# Tuning a minibinder against a PTS EIIA type-2 domain

The binder covers a largely hydrophobic surface formed by helices, strands and adjoining loops, with polar groups among them. This surface belongs to a PTS EIIA type-2 domain-containing protein from the Terrabacteria group.

Target sequence: MADVFNRKYIFLEKELPDQQAVFRFIAKQAVALQLAKKEQLVLKALEKREAEMSTGMQDGIAIPHAISSDIQQAAVLFVRTTKPVSEWETFDNTQVKQIIAMLVPADSTQAHLQILANFATTLIDENQRQALTNCQTAAEVYTFLTKEINANID

Starting design, a 70-residue minibinder: PSLEEVKESQLNMAAEKVANYGGKDPQDLLKEVVESFINYISPDDELSDLFGSLSEVIKEVFKLMAKAQQ

This is the structural model for those sequences.
């Protein structure tokens, strides 16, 4: 399996006041982690996808994603904020505090769709949403995310 | 079928399954919808369009399940 999960991709206790701040943070980290080369191209890809339909879901969770030729390898970044993120619409009117961002190279295979599907399958269960929220450390979040991928691969 | 036709078909299937939902695990329902979506897409579809369409289907299933469980 490609190394889409990494403890270095997990960011807790972030002070990010609105959706644009979250996207800029993700884009900056993508370059810092050598997942992409140009921050502005990652930011634009996130904004383009979000403009088609909000990626805010329920229970304060959002699942933004970007597909770009500037992205060098697929990665899943997790961000949890200290305060609610403004200007991120959800269908249950909860405010976003947990962001699962998927960055995908433009030439990737359809196999990366399965990663999105696996997260959704996990998170449609309210007990699993609670379990994620109860993770306190990057290691616990990493274990949660990798466990759910392995459980669905069979 | 075109990607829009696949998306519409999966949204309709999800709505029917939720309406007849009789104790099925929400994870099993979503797995059925996603598996069907993936089985019907073309390898020629653009990856960004596939992510967008799958994300839309997933969000609608989440909405439907949240409403059905109220």
């Amino acid at each position: 399996m490609a190394d889409v999960f990494n403890r270095k991709y997990i960011f807790l206790e972030k002070e990010l006041p609105d959706q644009q701040a979250v996207f800029r943070f993700i884009a900056k980290q993508a370059v810092a982690l050598q997942l992409a080369k140009k921050e502005q191209l990652v930011l634009k890809a996130l904004e383009k996808r979000e403009a088609e339909m909000s990626t805010g879901m329920q229970d304060g969770i959002a699942i933004p994603h970007a597909i770009s030729s500037d992205i060098q390898q697929a990665a899943v970044l997790f961000v949890r904020t200290t305060k609610p993120v403004s200007e991120w619409e959800t269908f249950d009117n909860t405010q976003v505090k947990q962001i699962i961002a998927m960055l995908v190279p433009a030439d990737s295979t359809q196999a990366h769709l399965q990663i999105l599907a696996n997260f959704a399958t996990t998170l449609i269960d309210e007990n699993q949403r609670q379990a994620l929220t109860n993770c306190q450390t990057a290691a616990e979040v990493y274990t949660f995310l990798t466990k759910e991928i392995n459980a669905n691969i069979d | 079928p075109s990607l829009e036709e696949v998306k519409e078909s999966q949204l309709n299937m999800a709505a029917e399954k939720v309406a007849n939902y009789g104790g099925k695990d929400p994870q099993d329902l979503l797995k059925e919808v996603v598996e069907s979506f993936i089985n019907y897409i073309s390898p020629d579809d653009e990856l960004s369009d596939l992510f967008g369409s799958l994300s839309e289907v997933i969000k609608e299933v989440f909405k439907l399940m949240a409403k059905a469980q109220q």

Binder helices 2 and 3 lie against the target's helical stretch from Q110 to I124, and helix 3 also reaches target M53, M57, H65 and F91. All structures and effects on binding described here are computed predictions rather than measurements. Each trial modifies the working design, the best so far, and is compared with it.

## F51→W

Q: What does F51→W do in binder helix 3?

A: It is computed to be unfavorable. Both rings touch the same target residues, including H65, I67, M102 and L116, but binder S42 and L50 lose contact with target Q110. The larger ring may shift its neighbors. F51 stays.

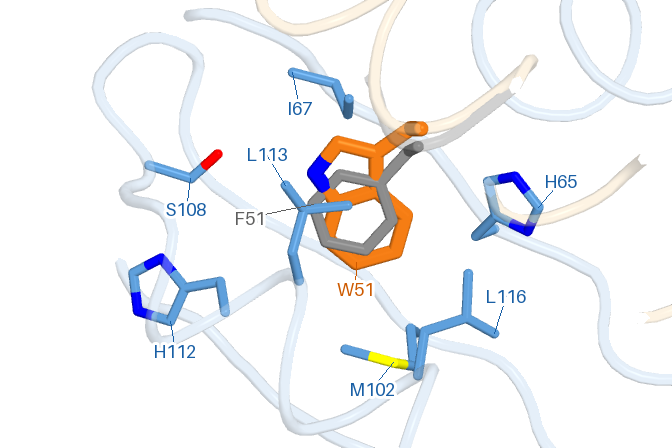
F51→W beside target H65, I67, M102 and L116, with the old side chain gray, the new one orange and target residues blue. Throughout, dashed lines are the polar contacts of just the one model drawn; a bond that most other predictions lack is treated as absent in the text.

## F62→W

Q: How does F62→W fare, farther along helix 3?

A: This substitution is computed to be favorable and enters the working design. Tryptophan keeps phenylalanine's contacts with target M57, F91, A120, L123 and I124, and adds packing and a hydrogen bond with Q58. Binder A66 also meets target F91. The site seems to suit a broader ring carrying a hydrogen-bond donor.

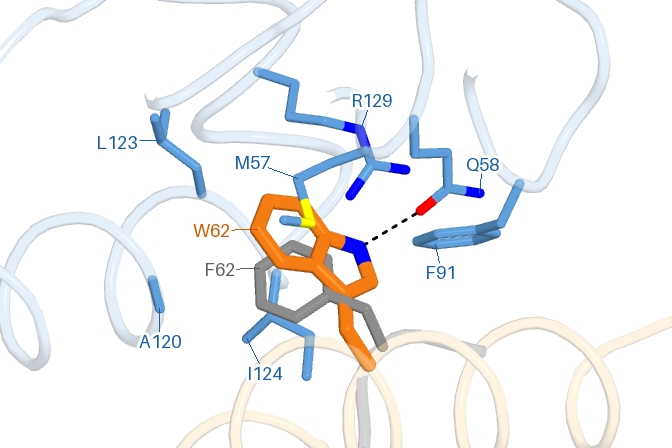
F62→W among target M57, Q58, F91 and I124.

## K63→M

Q: What follows from K63→M in helix 3?

A: The computed effect is neutral, so K63 remains. Either side chain rests on target F91, suggesting that a flexible carbon chain serves with or without a charge.

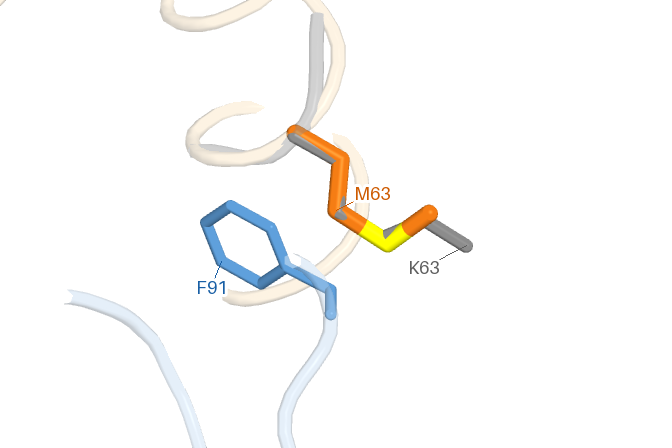
K63→M next to target F91.

## Q27→R/L50→K/S55→G

Q: What about Q27→R/L50→K/S55→G, across helices 2 and 3?

A: The set is computed to be neutral and is not kept. Arginine loses glutamine's hydrogen bond to the target T121 backbone, glycine loses serine's to target R49, and lysine gains one to target Q110. These changes may offset each other.

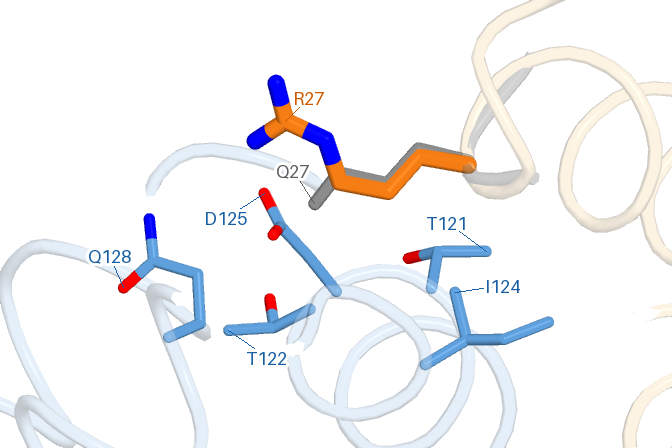
Q27→R near target T121, I124 and D125.

## S55→D

Q: How does S55→D in helix 3 compare?

A: It is computed to be unfavorable, and serine stays. A salt bridge replaces the hydrogen bond to target R49, but aspartate also presses against target H65 and L116, and binder contacts with target Q110 and M53 are lost elsewhere. Partly burying a charge may cost more than the bridge returns.

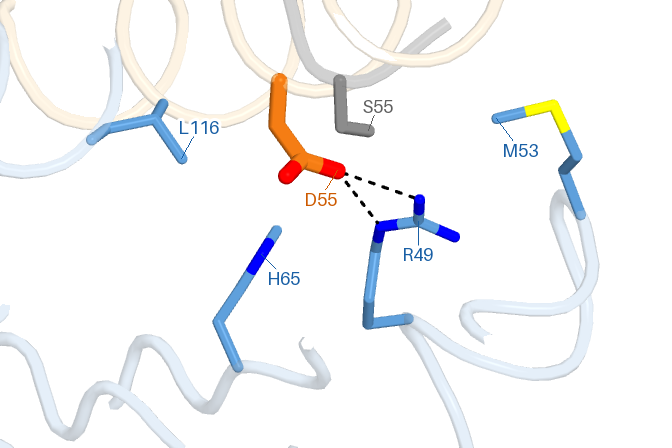
S55→D with target R49, H65 and L116.

## L47→T

Q: What happens with L47→T, early in helix 3?

A: The result is computed to be neutral, leaving L47 in place. Leucine touches target S108, whereas threonine meets target I67 and hydrogen-bonds to the A106 backbone. The two arrangements appear comparable.

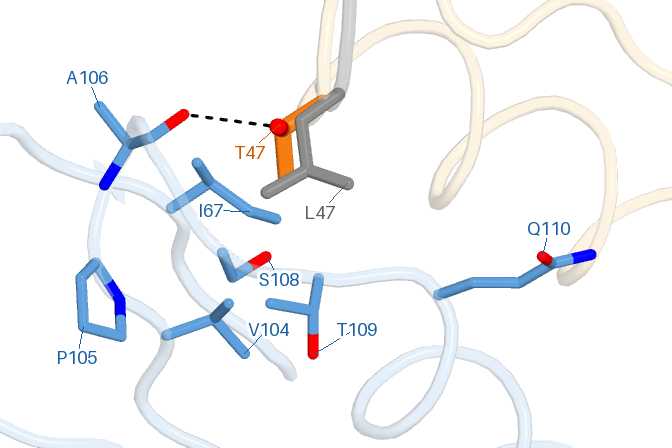
L47→T near target I67, A106 and S108.

## Q27→K/E56→Q/W62→F

Q: How does Q27→K/E56→Q/W62→F turn out?

A: The combination is computed to be strongly unfavorable and is dropped. Binder position 27 loses its hydrogen bond to the target T121 backbone and its contact with I124, while position 56 still touches target M53. Phenylalanine gives up target Q58. That reversal of F62→W probably contributes, though the other substitutions may too.

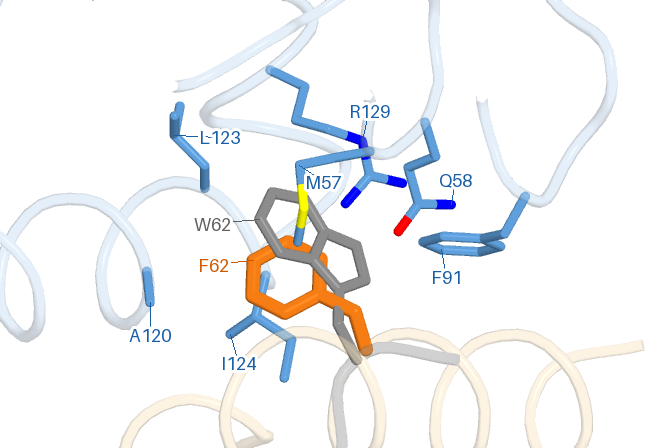
W62→F among target M57, Q58, F91 and I124.

## K31→Y

Q: What does K31→Y do in helix 2?

A: It is computed to be neutral, and lysine is retained. Lysine lies against target T121, which tyrosine only grazes. Binder E35 and I38 gain contacts with target Q114, without a net benefit.

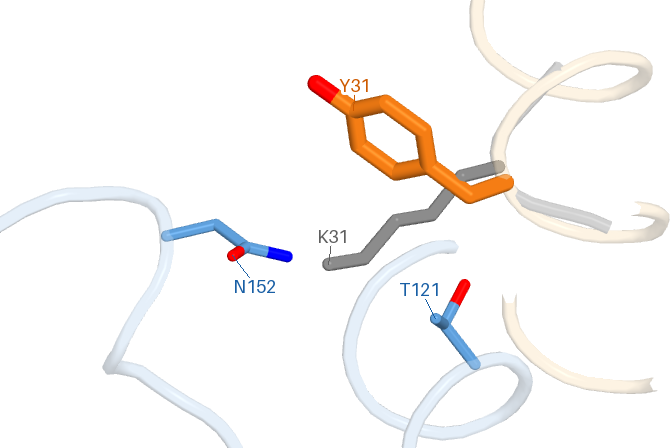
K31→Y with target T121 and N152.

## K59→L

Q: What is the effect of K59→L in helix 3?

A: Leucine is computed to be strongly unfavorable, so K59 stays. Lysine lies along target M53, M57 and F91 and hydrogen-bonds to the backbone of target S54 and G56. Leucine keeps the methionine contacts and adds target T55 and I63, but loses F91 and those bonds. The loop's carbonyls probably need a donor.

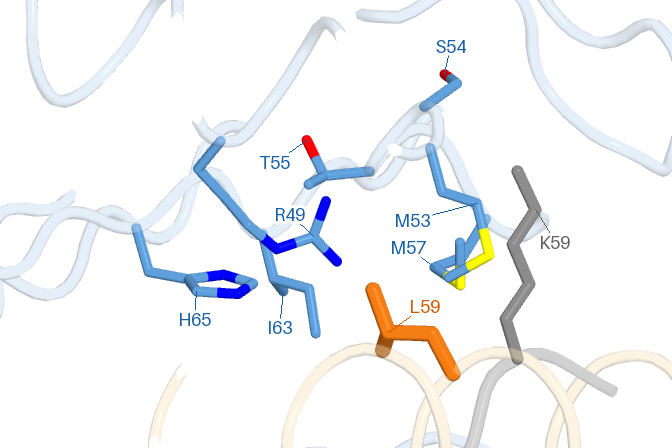
K59→L beside target M53, S54, T55 and M57.

## L50→A

Q: How does L50→A in helix 3 fare?

A: Its computed effect is neutral, and it is not adopted. Alanine still touches target L113 but no longer reaches Q110, and binder S42 loses its backbone hydrogen bond to that glutamine. Leucine's extra reach seems dispensable.

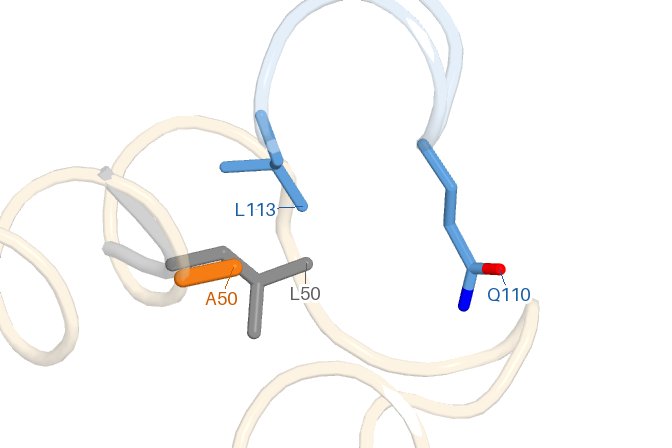
L50→A beside target Q110 and L113.

## E56→T/K59→F/W62→M

Q: What comes of E56→T/K59→F/W62→M, all in helix 3?

A: Together they are computed to be unfavorable and are discarded. Threonine leaves target M53, phenylalanine cannot hydrogen-bond to the target loop, and methionine loses target M57, Q58 and L123. Earlier trials make binder positions 59 and 62 plausible causes, but neither is isolated here.

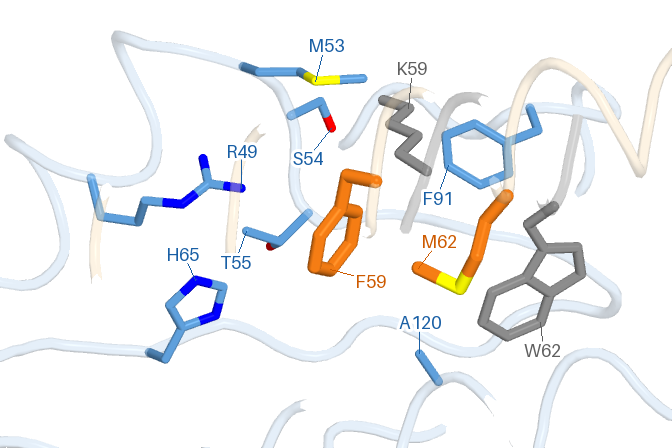
W62→M and K59→F with target M53, H65, F91 and A120.

## V34→T

Q: What does V34→T do in helix 2?

A: Threonine is computed to be favorable and joins W62 in the working design. Like the similarly shaped valine, it sits against target A117, while binder I38 now meets target L113 and Q114. A small packing adjustment may help, but these I38 contacts also arose with the neutral L50→A, so they do not fully explain the gain.

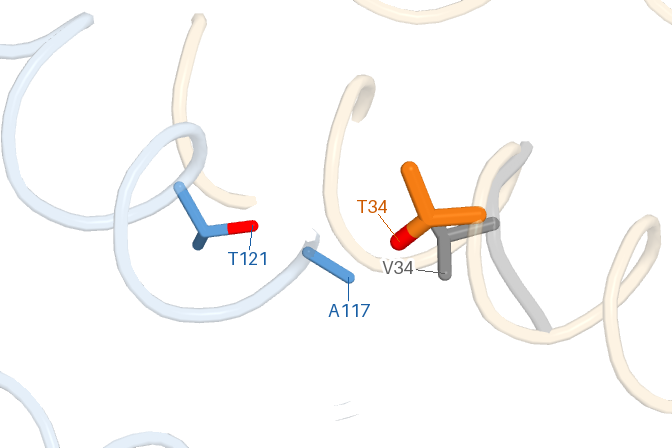
V34→T near target A117 and T121.

## Q27→T/L30→Y/I38→W

Q: How does helix 2 respond to Q27→T/L30→Y/I38→W?

A: The set is computed to be strongly unfavorable and is left behind. Previously, binder Q27 hydrogen-bonded to the target backbone at T121 and T122, L30 touched target A120 and I124, and I38 met target L113 and Q114. The variant cannot be placed reliably on the target, so crowding by the new rings is only a guess.

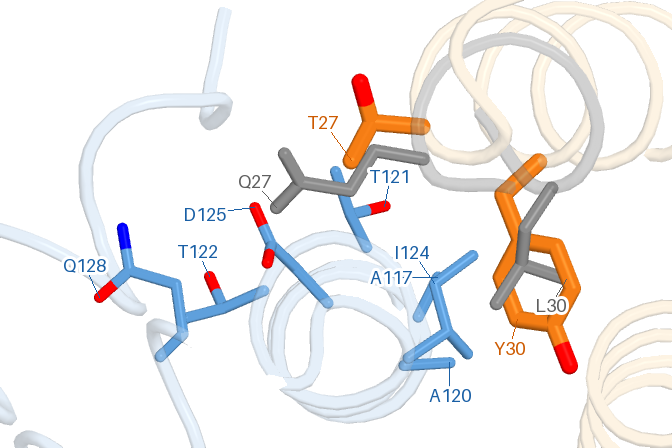
Q27→T and L30→Y with target A120, T121 and I124.

## Q10→K

Q: What about Q10→K in helix 1?

A: It is computed to be neutral, and the working design is unchanged. Neither side chain makes lasting contact with the target.

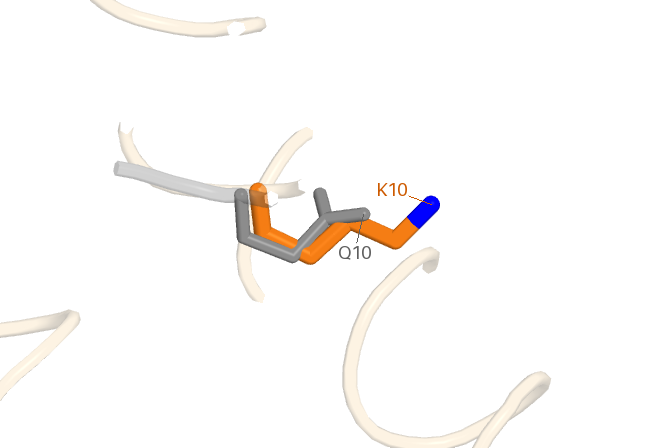
Q10→K, with no target residue close enough to draw.

## A66→G

Q: What follows from A66→G, late in helix 3?

A: Glycine is computed to be unfavorable, so alanine remains. Removing the methyl group ends the contact with target F91, and glycine's flexibility may also loosen the helix.

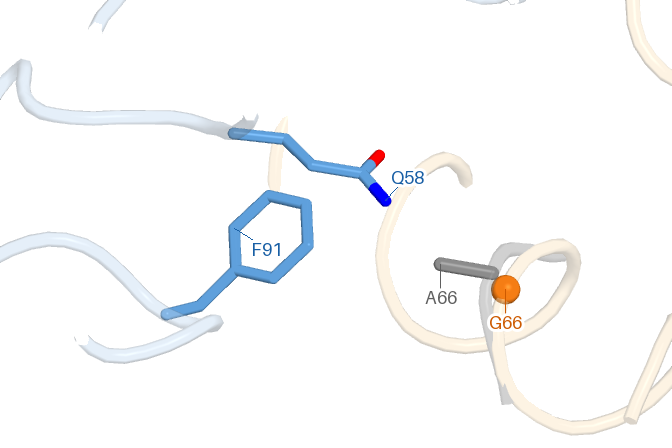
A66→G near target Q58 and F91.

## L30→T/S55→G/K59→L

Q: How does L30→T/S55→G/K59→L compare?

A: This trial is computed to be unfavorable and is not carried forward. Threonine trades target I124 for T121, glycine drops the hydrogen bond to target R49, and leucine loses those to target S54 and G56. K59→L is a likely contributor, although its penalty alone was larger.

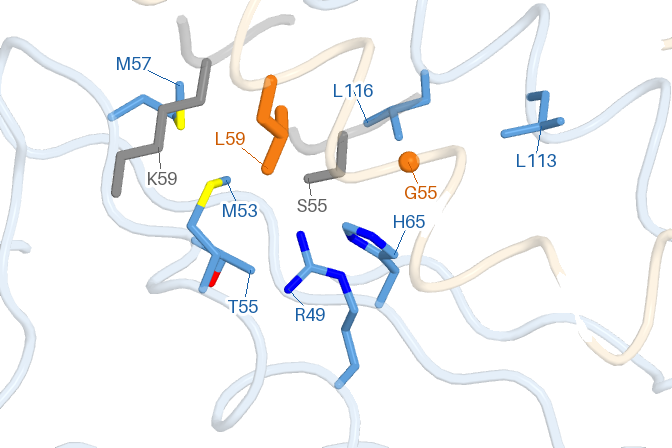
K59→L and S55→G with target R49, M53, M57 and H65.

## Q10→K/A15→R/Y40→E

Q: What happens with Q10→K/A15→R/Y40→E, in helices 1 and 2?

A: The combination is computed to be favorable and becomes the working design. None of these positions steadily touches the target before or after, so contacts do not explain the result. The new charges might influence the binder's own fold. Q10→K alone was neutral, and no single substitution can take the credit.

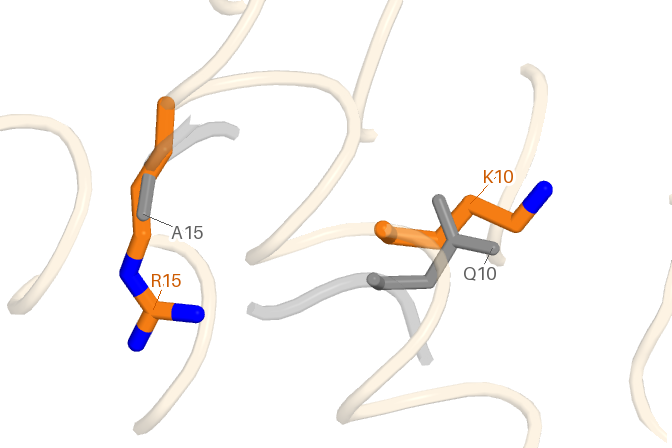
Q10→K and A15→R, with no target residue near enough to show.

## L50→F

Q: What does L50→F do in helix 3?

A: It is computed to be strongly unfavorable, and leucine stays. Phenylalanine keeps target L113 but loses Q110, as does binder S42. The neutral L50→A shared those losses, so the ring's bulk or shape is the likelier problem.

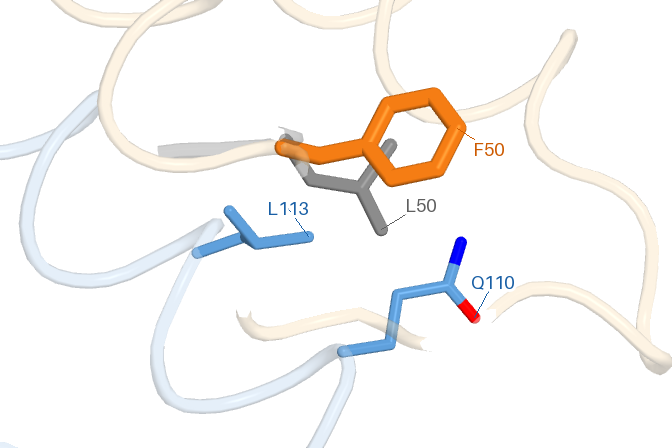
L50→F beside target Q110 and L113.

## The resulting design

The best design overall carries Q10→K/A15→R/V34→T/Y40→E/F62→W. It is computed to be far more favorable than the start, with a confidently predicted interface. In this model, binder W62 also touches target R129, and its hydrogen bond goes to the target A120 backbone instead of Q58.

Final sequence: PSLEEVKESKLNMAREKVANYGGKDPQDLLKEVTESFINEISPDDELSDLFGSLSEVIKEVWKLMAKAQQ

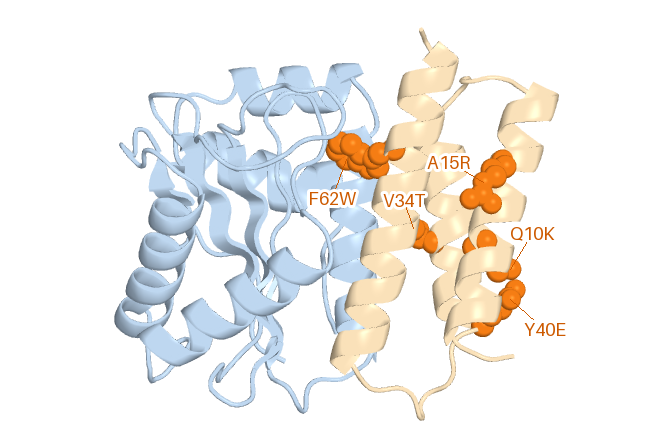
The whole final complex, with the target pale blue, the binder pale orange and side chains that differ from the start as orange spheres.

## What this target wants from a binder

The predictions favor an interface carried mainly by binder helix 3. They prefer phenylalanine over tryptophan at position 51, against the target's strands, and tryptophan at 62, among target M57, F91 and I124. Between these, binder L54 and I58 supply hydrophobic packing, while lysine at 59 both packs and donates hydrogen bonds to the target loop. Serine is favored over aspartate at 55, and alanine over glycine at 66.

On binder helix 2, the favored arrangement has threonine at 34, with L30 and I38 against the target's helical face. Binder positions 31, 47 and 63 tolerate the alternatives tried, and K10, R15 and E40 are favored as a group away from the interface.

The predictions argue most strongly against leucine at binder position 59, phenylalanine at 50, and the combinations Q27→K/E56→Q/W62→F and Q27→T/L30→Y/I38→W.